# Editing an antibody Fv against an XRE family transcriptional regulator

The target is an XRE family transcriptional regulator from the Microgenomates group, or possibly one domain of it. Its site is a patch of helix and adjoining loops, where a tryptophan lies among acidic, basic and small hydrophobic side chains.

Target sequence: MDKKEWEVQAKKFGRKLAMLRTERKVTQEDLSWGMQVDRTYISLLERGLRNPTLKRLWQISKVLKVPLTELVKF

Starting Fv: VH: QVQLVQSGAEVKKPGSSVKVSCKASGYTFTSYFSHWVRQAPGQGLEWIGVILANIEQTAYNQKFKGRATITADKSTSTAYMELSSLRSEDTAVYYCARANRKSSGYSQLLDVWGQGTLVTVSS VL: QIQLTQSPSSLSASVGDRVTITCSASSSVEYIYWYQQKPGKAPKAWIYKTSNLASGVPSRFSGSGSGTDYTLTISSLQPEDFATYYCQQQYGQITTFGGGTKVEIK

Predicted complex (target, then binder):
Amino acid sequence: MDKKEWEVQAKKFGRKLAMLRTERKVTQEDLSWGMQVDRTYISLLERGLRNPTLKRLWQISKVLKVPLTELVKF
Amino acid sequence: QVQLVQSGAEVKKPGSSVKVSCKASGYTFTSYFSHWVRQAPGQGLEWIGVILANIEQTAYNQKFKGRATITADKSTSTAYMELSSLRSEDTAVYYCARANRKSSGYSQLLDVWGQGTLVTVSS
Amino acid sequence: QIQLTQSPSSLSASVGDRVTITCSASSSVEYIYWYQQKPGKAPKAWIYKTSNLASGVPSRFSGSGSGTDYTLTISSLQPEDFATYYCQQQYGQITTFGGGTKVEIK
């Protein structure tokens, strides 16, 4: 997978995450606290500038109360 | 007026459970952390755990793992702390307290405290 | 988890004395928070973010420190200052308190 192809997917995930989070009235700070990560990580992730591990995806699903299967549909 | 009002004193037998309530008023409950802290007679402050109600996420002092359960009811602006398998050393005053949730980080200041709930564990 | 050690555990002092209480962390922390507690009462917020006085706290109180070593100082002790003082920190999701320092009348 080249950088350009992944960059497109990372941005799509970032937009999906921002949508799911804001629909639930969860701030980036709330999400970061629940996941025990810096708010900068959430900001970068939503901008497509980070590649989340499976553990990070699981944490997101628990904090936002979104099934992991739905989270990865982007 | 910002206020935290706790449920009344309780006397419990060893092995039972207690659930203490903390009703918030005068502020947006979901915008603050709700902490639980206890103090045994003549002893210092001991942190039990915390909840952020808008995401219903908790964290606990490892000492209380498996015994303490912190919950919140957003509709009544009330936090709860349940402690199970009670022992005599759980005799203490249990406090709730709030901490501010700030935009670029979170405040660690417990700025408003409840009046305390005495839980006595004796046979 | 980060442990906070307060020193001394208790002290006796006279009105007008300068009093210093220390709070030492087992590893570096960003900020220390202080609480005053009188017998039979809930703790009160006293100093936040190491050096800022909470509302209504007299200017004779000050806080300082960085890294692992923090202090609360009372420049001229008054009768209403006799109480127990607790330091507190938060790292990640976990909060810890120091063991307290009881300030008593000599």

All structures and binding effects here come from computation rather than measurement. Numbering is sequential along each chain, without an antibody scheme. Binder residues are marked heavy or light, and all others belong to the target.

At the start, target W33 is surrounded by heavy F33 from CDR-H1, heavy V50, L52 and I55 from CDR-H2, and light Q93 from CDR-L3. Target D30 makes a hydrogen bond with heavy N54 and a salt bridge with heavy R101 of CDR-H3. Heavy I55 also reaches target V26 and V63, while heavy E56 pairs with target K65. This design is the first baseline.

## Heavy R101->K and light Q93->G

This candidate carries heavy R101->K and light Q93->G, and its predicted binding is on par with the baseline's. Lysine keeps the positive charge and the salt bridge to D30. Glycine gives up the glutamine's packing and hydrogen bonds at W33 and Q36, which suggests those contacts are dispensable here. Neither edit is kept.

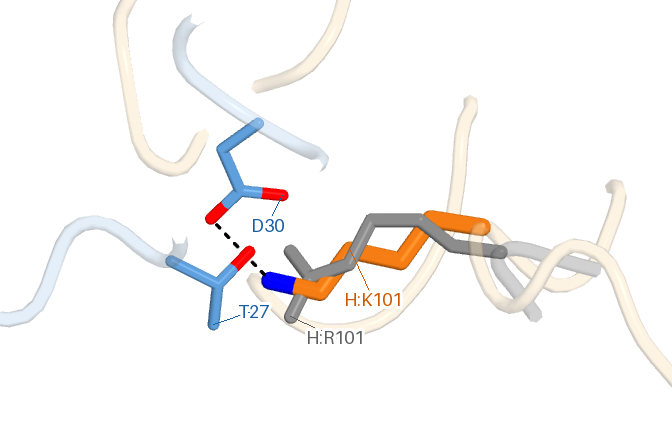
Heavy R101->K beside target T27 and D30, with the old side chain gray, the new one orange and the target residues blue. The close-ups each come from a single predicted structure, whose polar contacts are dashed; the text counts only contacts that most of the models share.

## Heavy Q108->N and light G92->N

With heavy Q108->N and light G92->N, binding holds steady in the model. Neither amide at heavy 108, in CDR-H3, engages the target, and light 92 merely goes from brushing W33 to brushing Q36. The baseline stays.

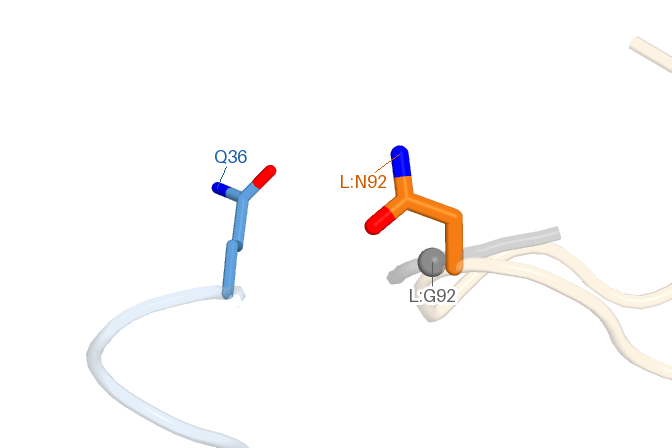
Light G92->N near target Q36.

## Heavy L52->I and light Q90->F

Together, heavy L52->I and light Q90->F push predicted binding downward. Isoleucine still lies against D30 and W33, but heavy I55 loses its packing with W33 and heavy R101 its packing with D30. Light 90 loses a faint touch on W33. Branching closer to the backbone at heavy 52 may disturb the neighbours, though the bulky phenylalanine could also be responsible. Both edits are dropped.

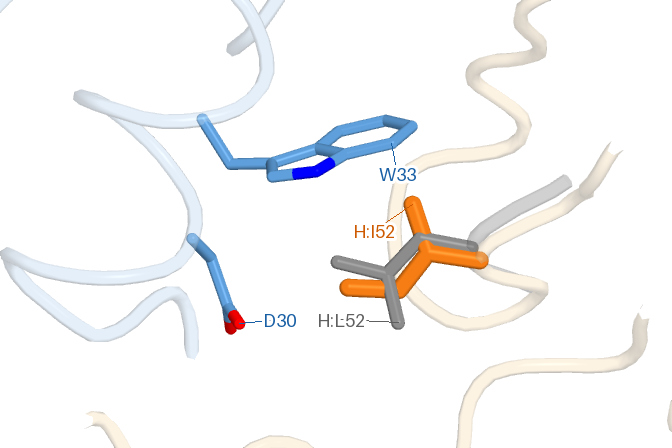
Heavy L52->I with target D30 and W33.

## Heavy A53->P and light Q93->D

Heavy A53->P with light Q93->D is expected to make a weaker binder than the baseline, and is set aside. Aspartate stays against W33 and Q36 and makes a backbone hydrogen bond with Q36, but the bond to the W33 backbone goes. Heavy 53 has no lasting contact either way. The cost may come from a charge beside the tryptophan or from proline constraining CDR-H2.

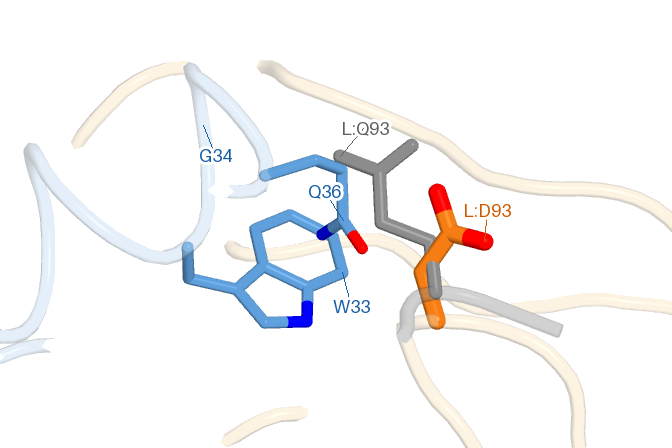
Light Q93->D with target W33, G34 and Q36.

## Heavy L52->M and heavy G105->D

Consider heavy L52->M with heavy G105->D: computed affinity is about unchanged, so the baseline stands. Methionine, flexible and hydrophobic, covers D30 and W33 as leucine does, although heavy I55 slips off W33. Heavy 105, in CDR-H3, forms no stable contact before or after.

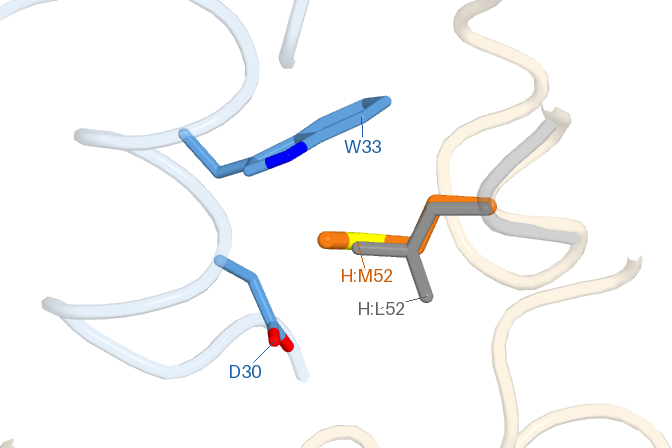
Heavy L52->M with target D30 and W33.

## Heavy F33->P and heavy Q57->V

The candidate here combines heavy F33->P and heavy Q57->V, and its predicted binding is stronger than the baseline's. Glutamine at heavy 57, in CDR-H2, only grazes W33, K62 and V63, whereas valine settles against W33 and G34. Heavy I55 gains a backbone hydrogen bond to K65, and heavy R101 trades packing at D30 for a salt bridge to E29. Proline loses the phenylalanine's contact with W33, so the compact, nonpolar valine is the likelier contributor, though it is not tested alone. Both edits enter the baseline.

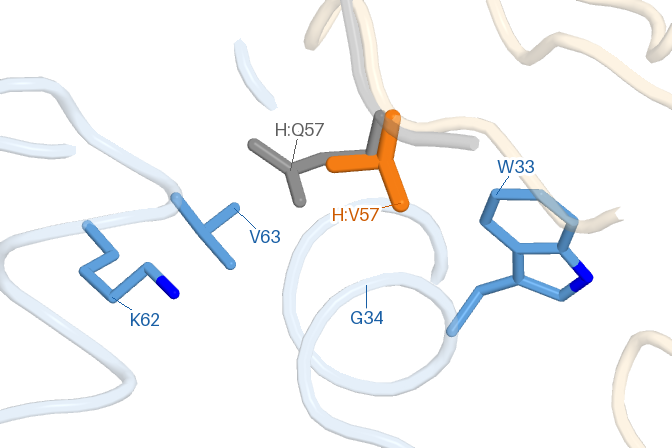
Heavy Q57->V with target W33, G34, K62 and V63.

## Heavy L52->I and heavy G105->W

With heavy L52->I and heavy G105->W, modelled binding drops sharply. Isoleucine keeps W33 but loses D30. Glycine at heavy 105 skims R39, and tryptophan finds no lasting partner despite its size. Lost packing and a less pliable CDR-H3 could both contribute, and neither edit is kept.

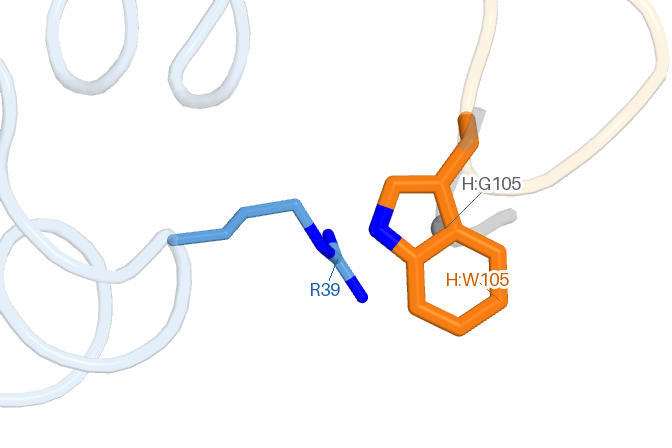
Heavy G105->W near target R39.

## Light G92->F and light Q93->W

Light G92->F and light Q93->W push predicted binding far downward, and both are discarded. Phenylalanine reaches V37, and heavy Y106 gains hydrogen bonds to the backbone of target V37 and R39. Tryptophan still meets W33, but loses the glutamine's bond to that backbone and its packing with Q36. The bond from heavy I55 to K65 also goes. Two large rings in CDR-L3 may distort the fit more than the new contacts can repay.

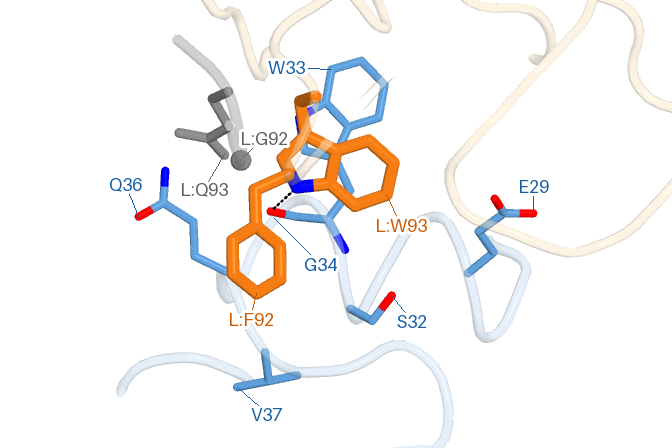
Light G92->F and light Q93->W with target E29, S32, W33, G34, Q36 and V37.

## Heavy V50->Q and heavy L52->F

Heavy V50->Q and heavy L52->F are predicted to leave the binder inferior to the baseline, which stays. Both positions keep their partners, but their neighbours suffer: heavy I55 leaves D30, heavy V57 leaves G34, and heavy E56 loses its salt bridge to K65. The larger side chains plausibly keep CDR-H2 from seating closely.

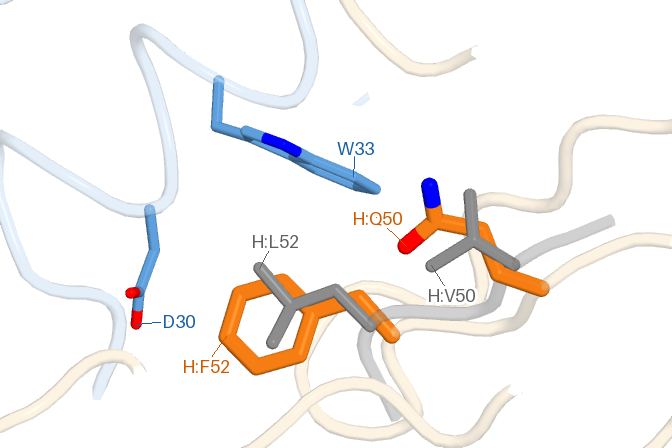
Heavy V50->Q and heavy L52->F with target D30 and W33.

## Heavy P33->F and heavy T58->A

Take heavy P33->F with heavy T58->A: relative to the baseline, computed affinity is raised. The restored phenylalanine meets W33 again, a natural pairing of aromatic surfaces, while heavy 58 has no steady contact in either form. Light Q93 regains its hydrogen bond to Q36, and the salt bridges to E29 and K65 disappear, though heavy E56 now rests against K65. The ring is the simplest explanation, but alanine may help indirectly. Both edits are carried forward.

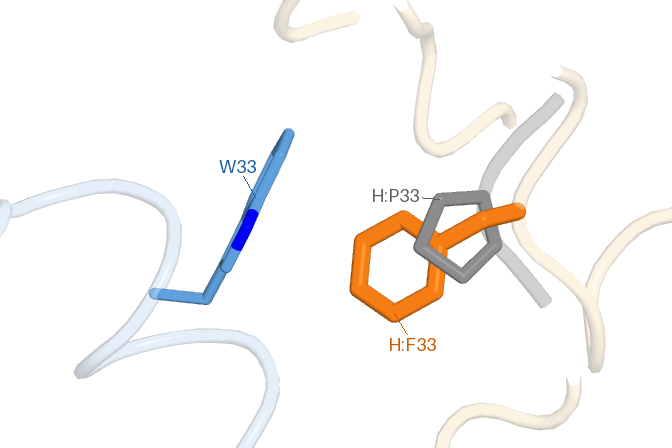
Heavy P33->F with target W33.

## Heavy F33->L and heavy Y106->N

For the candidate with heavy F33->L and heavy Y106->N, predicted binding roughly matches the baseline's. Leucine also lies against W33, hinting that hydrophobic contact matters more here than aromaticity. Heavy 106 stays unengaged, and heavy E56 lets go of K65 without evident cost. The baseline is unchanged.

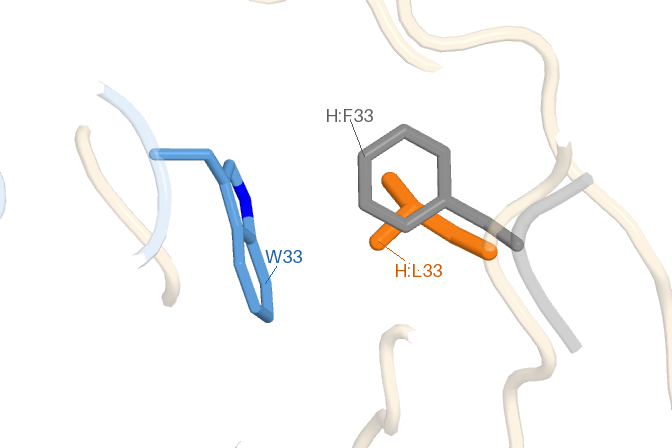
Heavy F33->L with target W33.

## Heavy N54->R and heavy Q108->N

With heavy N54->R and heavy Q108->N, binding rises in the model. Asparagine at heavy 54 hydrogen bonds to D30 and the K25 backbone. Arginine gives up D30, keeps the backbone bond and lays its long side chain against K25. Heavy 108 still makes no stable contact, and the same edit there was part of a neutral pair earlier, so arginine seems the likelier cause. This becomes the baseline.

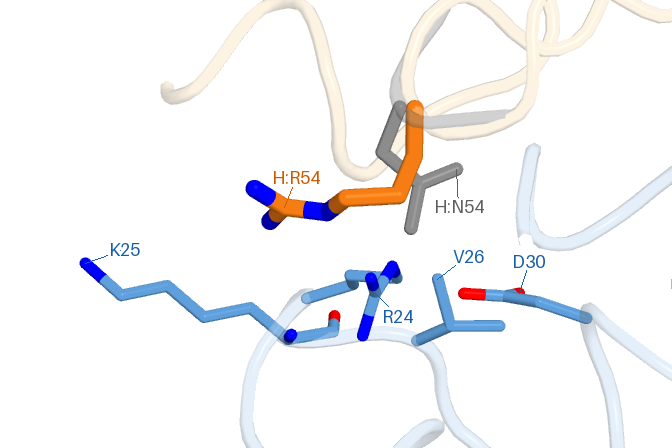
Heavy N54->R with target R24, K25, V26 and D30.

## Heavy L52->I and light I94->T

Heavy L52->I and light I94->T send predicted binding steeply downward. Isoleucine retains D30 and W33, and threonine adds only glancing contact with W33 and Q36, but the Fv shifts on the target. Heavy F33 picks up E29 and D30 and heavy H35 meets W33, while heavy I55 loses W33 and V63 and heavy V57 loses W33. The new contacts apparently cannot replace the CDR-H2 packing. Neither edit is kept.

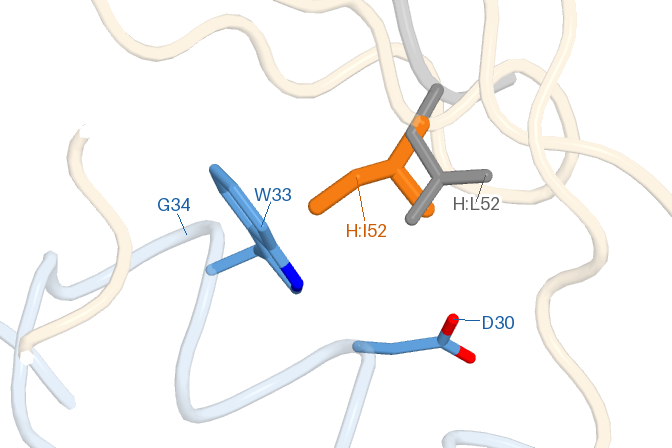
Heavy L52->I with target D30, W33 and G34.

## Heavy L52->V and heavy R54->D

Heavy L52->V with heavy R54->D is expected to bind less well than the baseline. The shorter valine holds D30 but loses W33. Aspartate loses K25 altogether, as one might expect of a side chain that cannot donate a hydrogen bond and may be repelled by D30. The Fv shifts again, taking heavy I55 and heavy V57 off W33. The baseline remains.

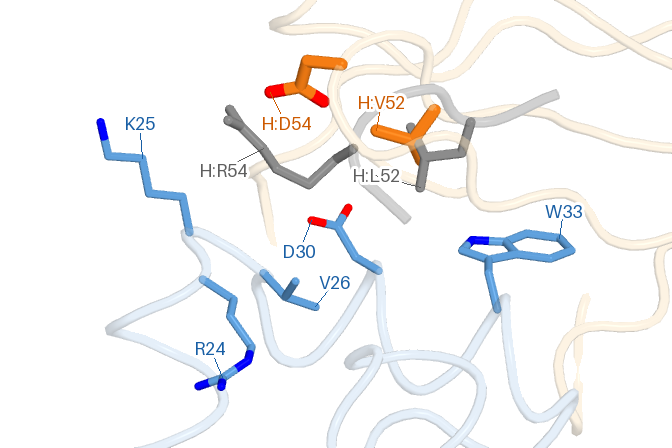
Heavy L52->V and heavy R54->D with target R24, K25, V26, D30 and W33.

## Heavy V57->N and heavy Y106->H

Consider heavy V57->N with heavy Y106->H: computed affinity is lowered, and both are dropped. Asparagine still meets W33 and heavy 106 remains unengaged, so the contacts do not explain the result. A polar amide may simply suit the tryptophan's surface less well than valine.

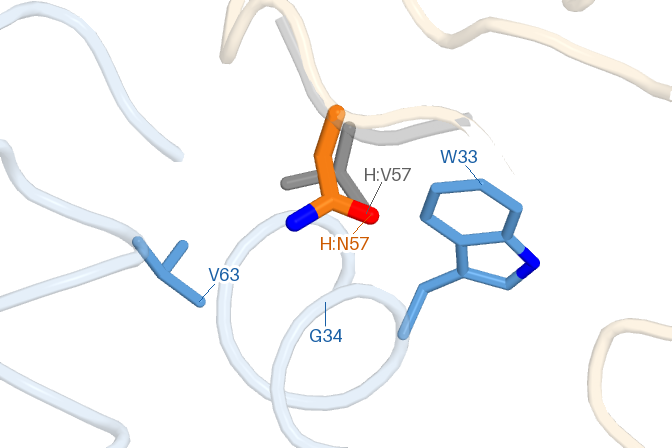
Heavy V57->N with target W33, G34 and V63.

## Heavy R54->N and heavy A58->T

This candidate makes two reversions, heavy R54->N and heavy A58->T, and its predicted binding is weaker than the baseline's. Asparagine recovers the hydrogen bond to D30 but loses the packing along K25. Threonine makes no lasting contact, though heavy V57 regains G34. This fits a preference for arginine without excluding a role for alanine, and both stay in the baseline.

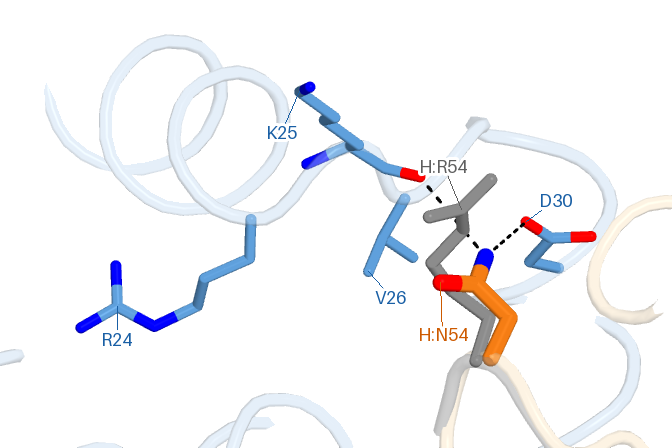
Heavy R54->N with target R24, K25, V26 and D30.

## Heavy R54->N and heavy V57->Q

With heavy R54->N and heavy V57->Q, modelled binding drops. Packing along K25 again gives way to a bond with D30, and glutamine only skims W33 where valine sits against it. Heavy I55 and heavy R101 gain contact with D30, apparently too little to compensate. Neither reversion is kept.

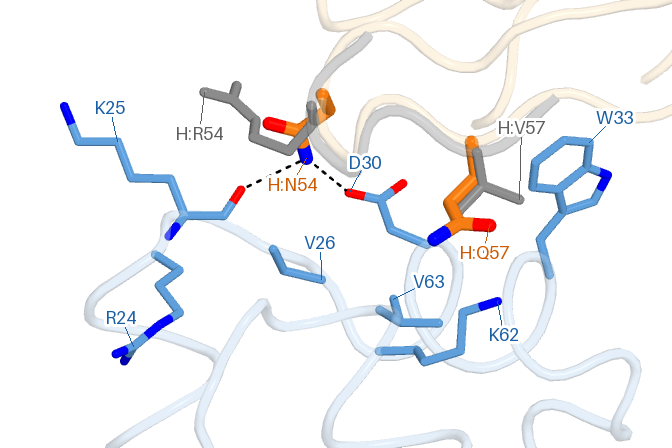
Heavy R54->N and heavy V57->Q with target R24, K25, V26, D30, W33, K62 and V63.

## Heavy N54->R, Q57->V, T58->A and Q108->N together

The best design carries these four heavy chain edits, with heavy F33 restored and the light chain unchanged. It is predicted to bind far better than the start, and confidence in its modelled interface is moderate.

Final Fv: VH: QVQLVQSGAEVKKPGSSVKVSCKASGYTFTSYFSHWVRQAPGQGLEWIGVILARIEVAAYNQKFKGRATITADKSTSTAYMELSSLRSEDTAVYYCARANRKSSGYSNLLDVWGQGTLVTVSS VL: QIQLTQSPSSLSASVGDRVTITCSASSSVEYIYWYQQKPGKAPKAWIYKTSNLASGVPSRFSGSGSGTDYTLTISSLQPEDFATYYCQQQYGQITTFGGGTKVEIK

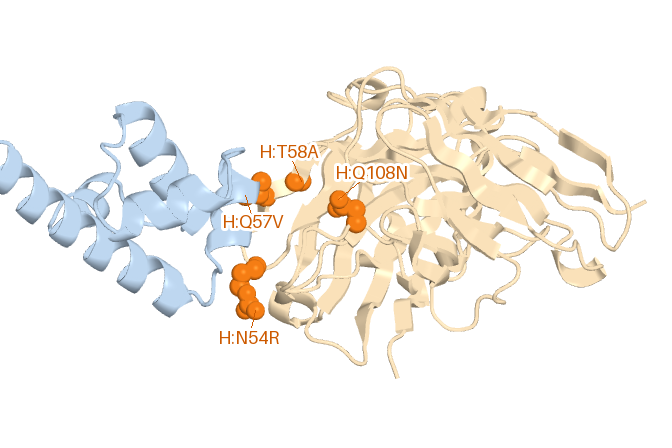
The whole final complex, with the target pale blue, the binder pale orange and the side chains that differ from the start as orange spheres.

The predictions favor a close hydrophobic surround for target W33, built from heavy F33, V50, L52, I55 and V57. Because every edit comes paired with another, the preference at any one position is an inference. Heavy 33 appears to accept phenylalanine or leucine, heavy 52 leucine or methionine, and heavy 57 does better with valine than with a polar amide.

Around that core, they favor arginine at heavy 54, which both packs along K25 and bonds to its backbone. Heavy I55 ties in V26, V63 and K65. A positive charge at heavy 101 complements D30, with lysine apparently serving as well as arginine. Glutamine fits at light 93, though glycine seems tolerated.

The changes to avoid are those that accompany weaker predicted binding: isoleucine or valine at heavy 52, added bulk at heavy 50 and 52 together, aspartate at heavy 54 or light 93, and paired aromatics at light 92 and 93. New contacts elsewhere seem worth little when they loosen the seating of CDR-H2 against the target.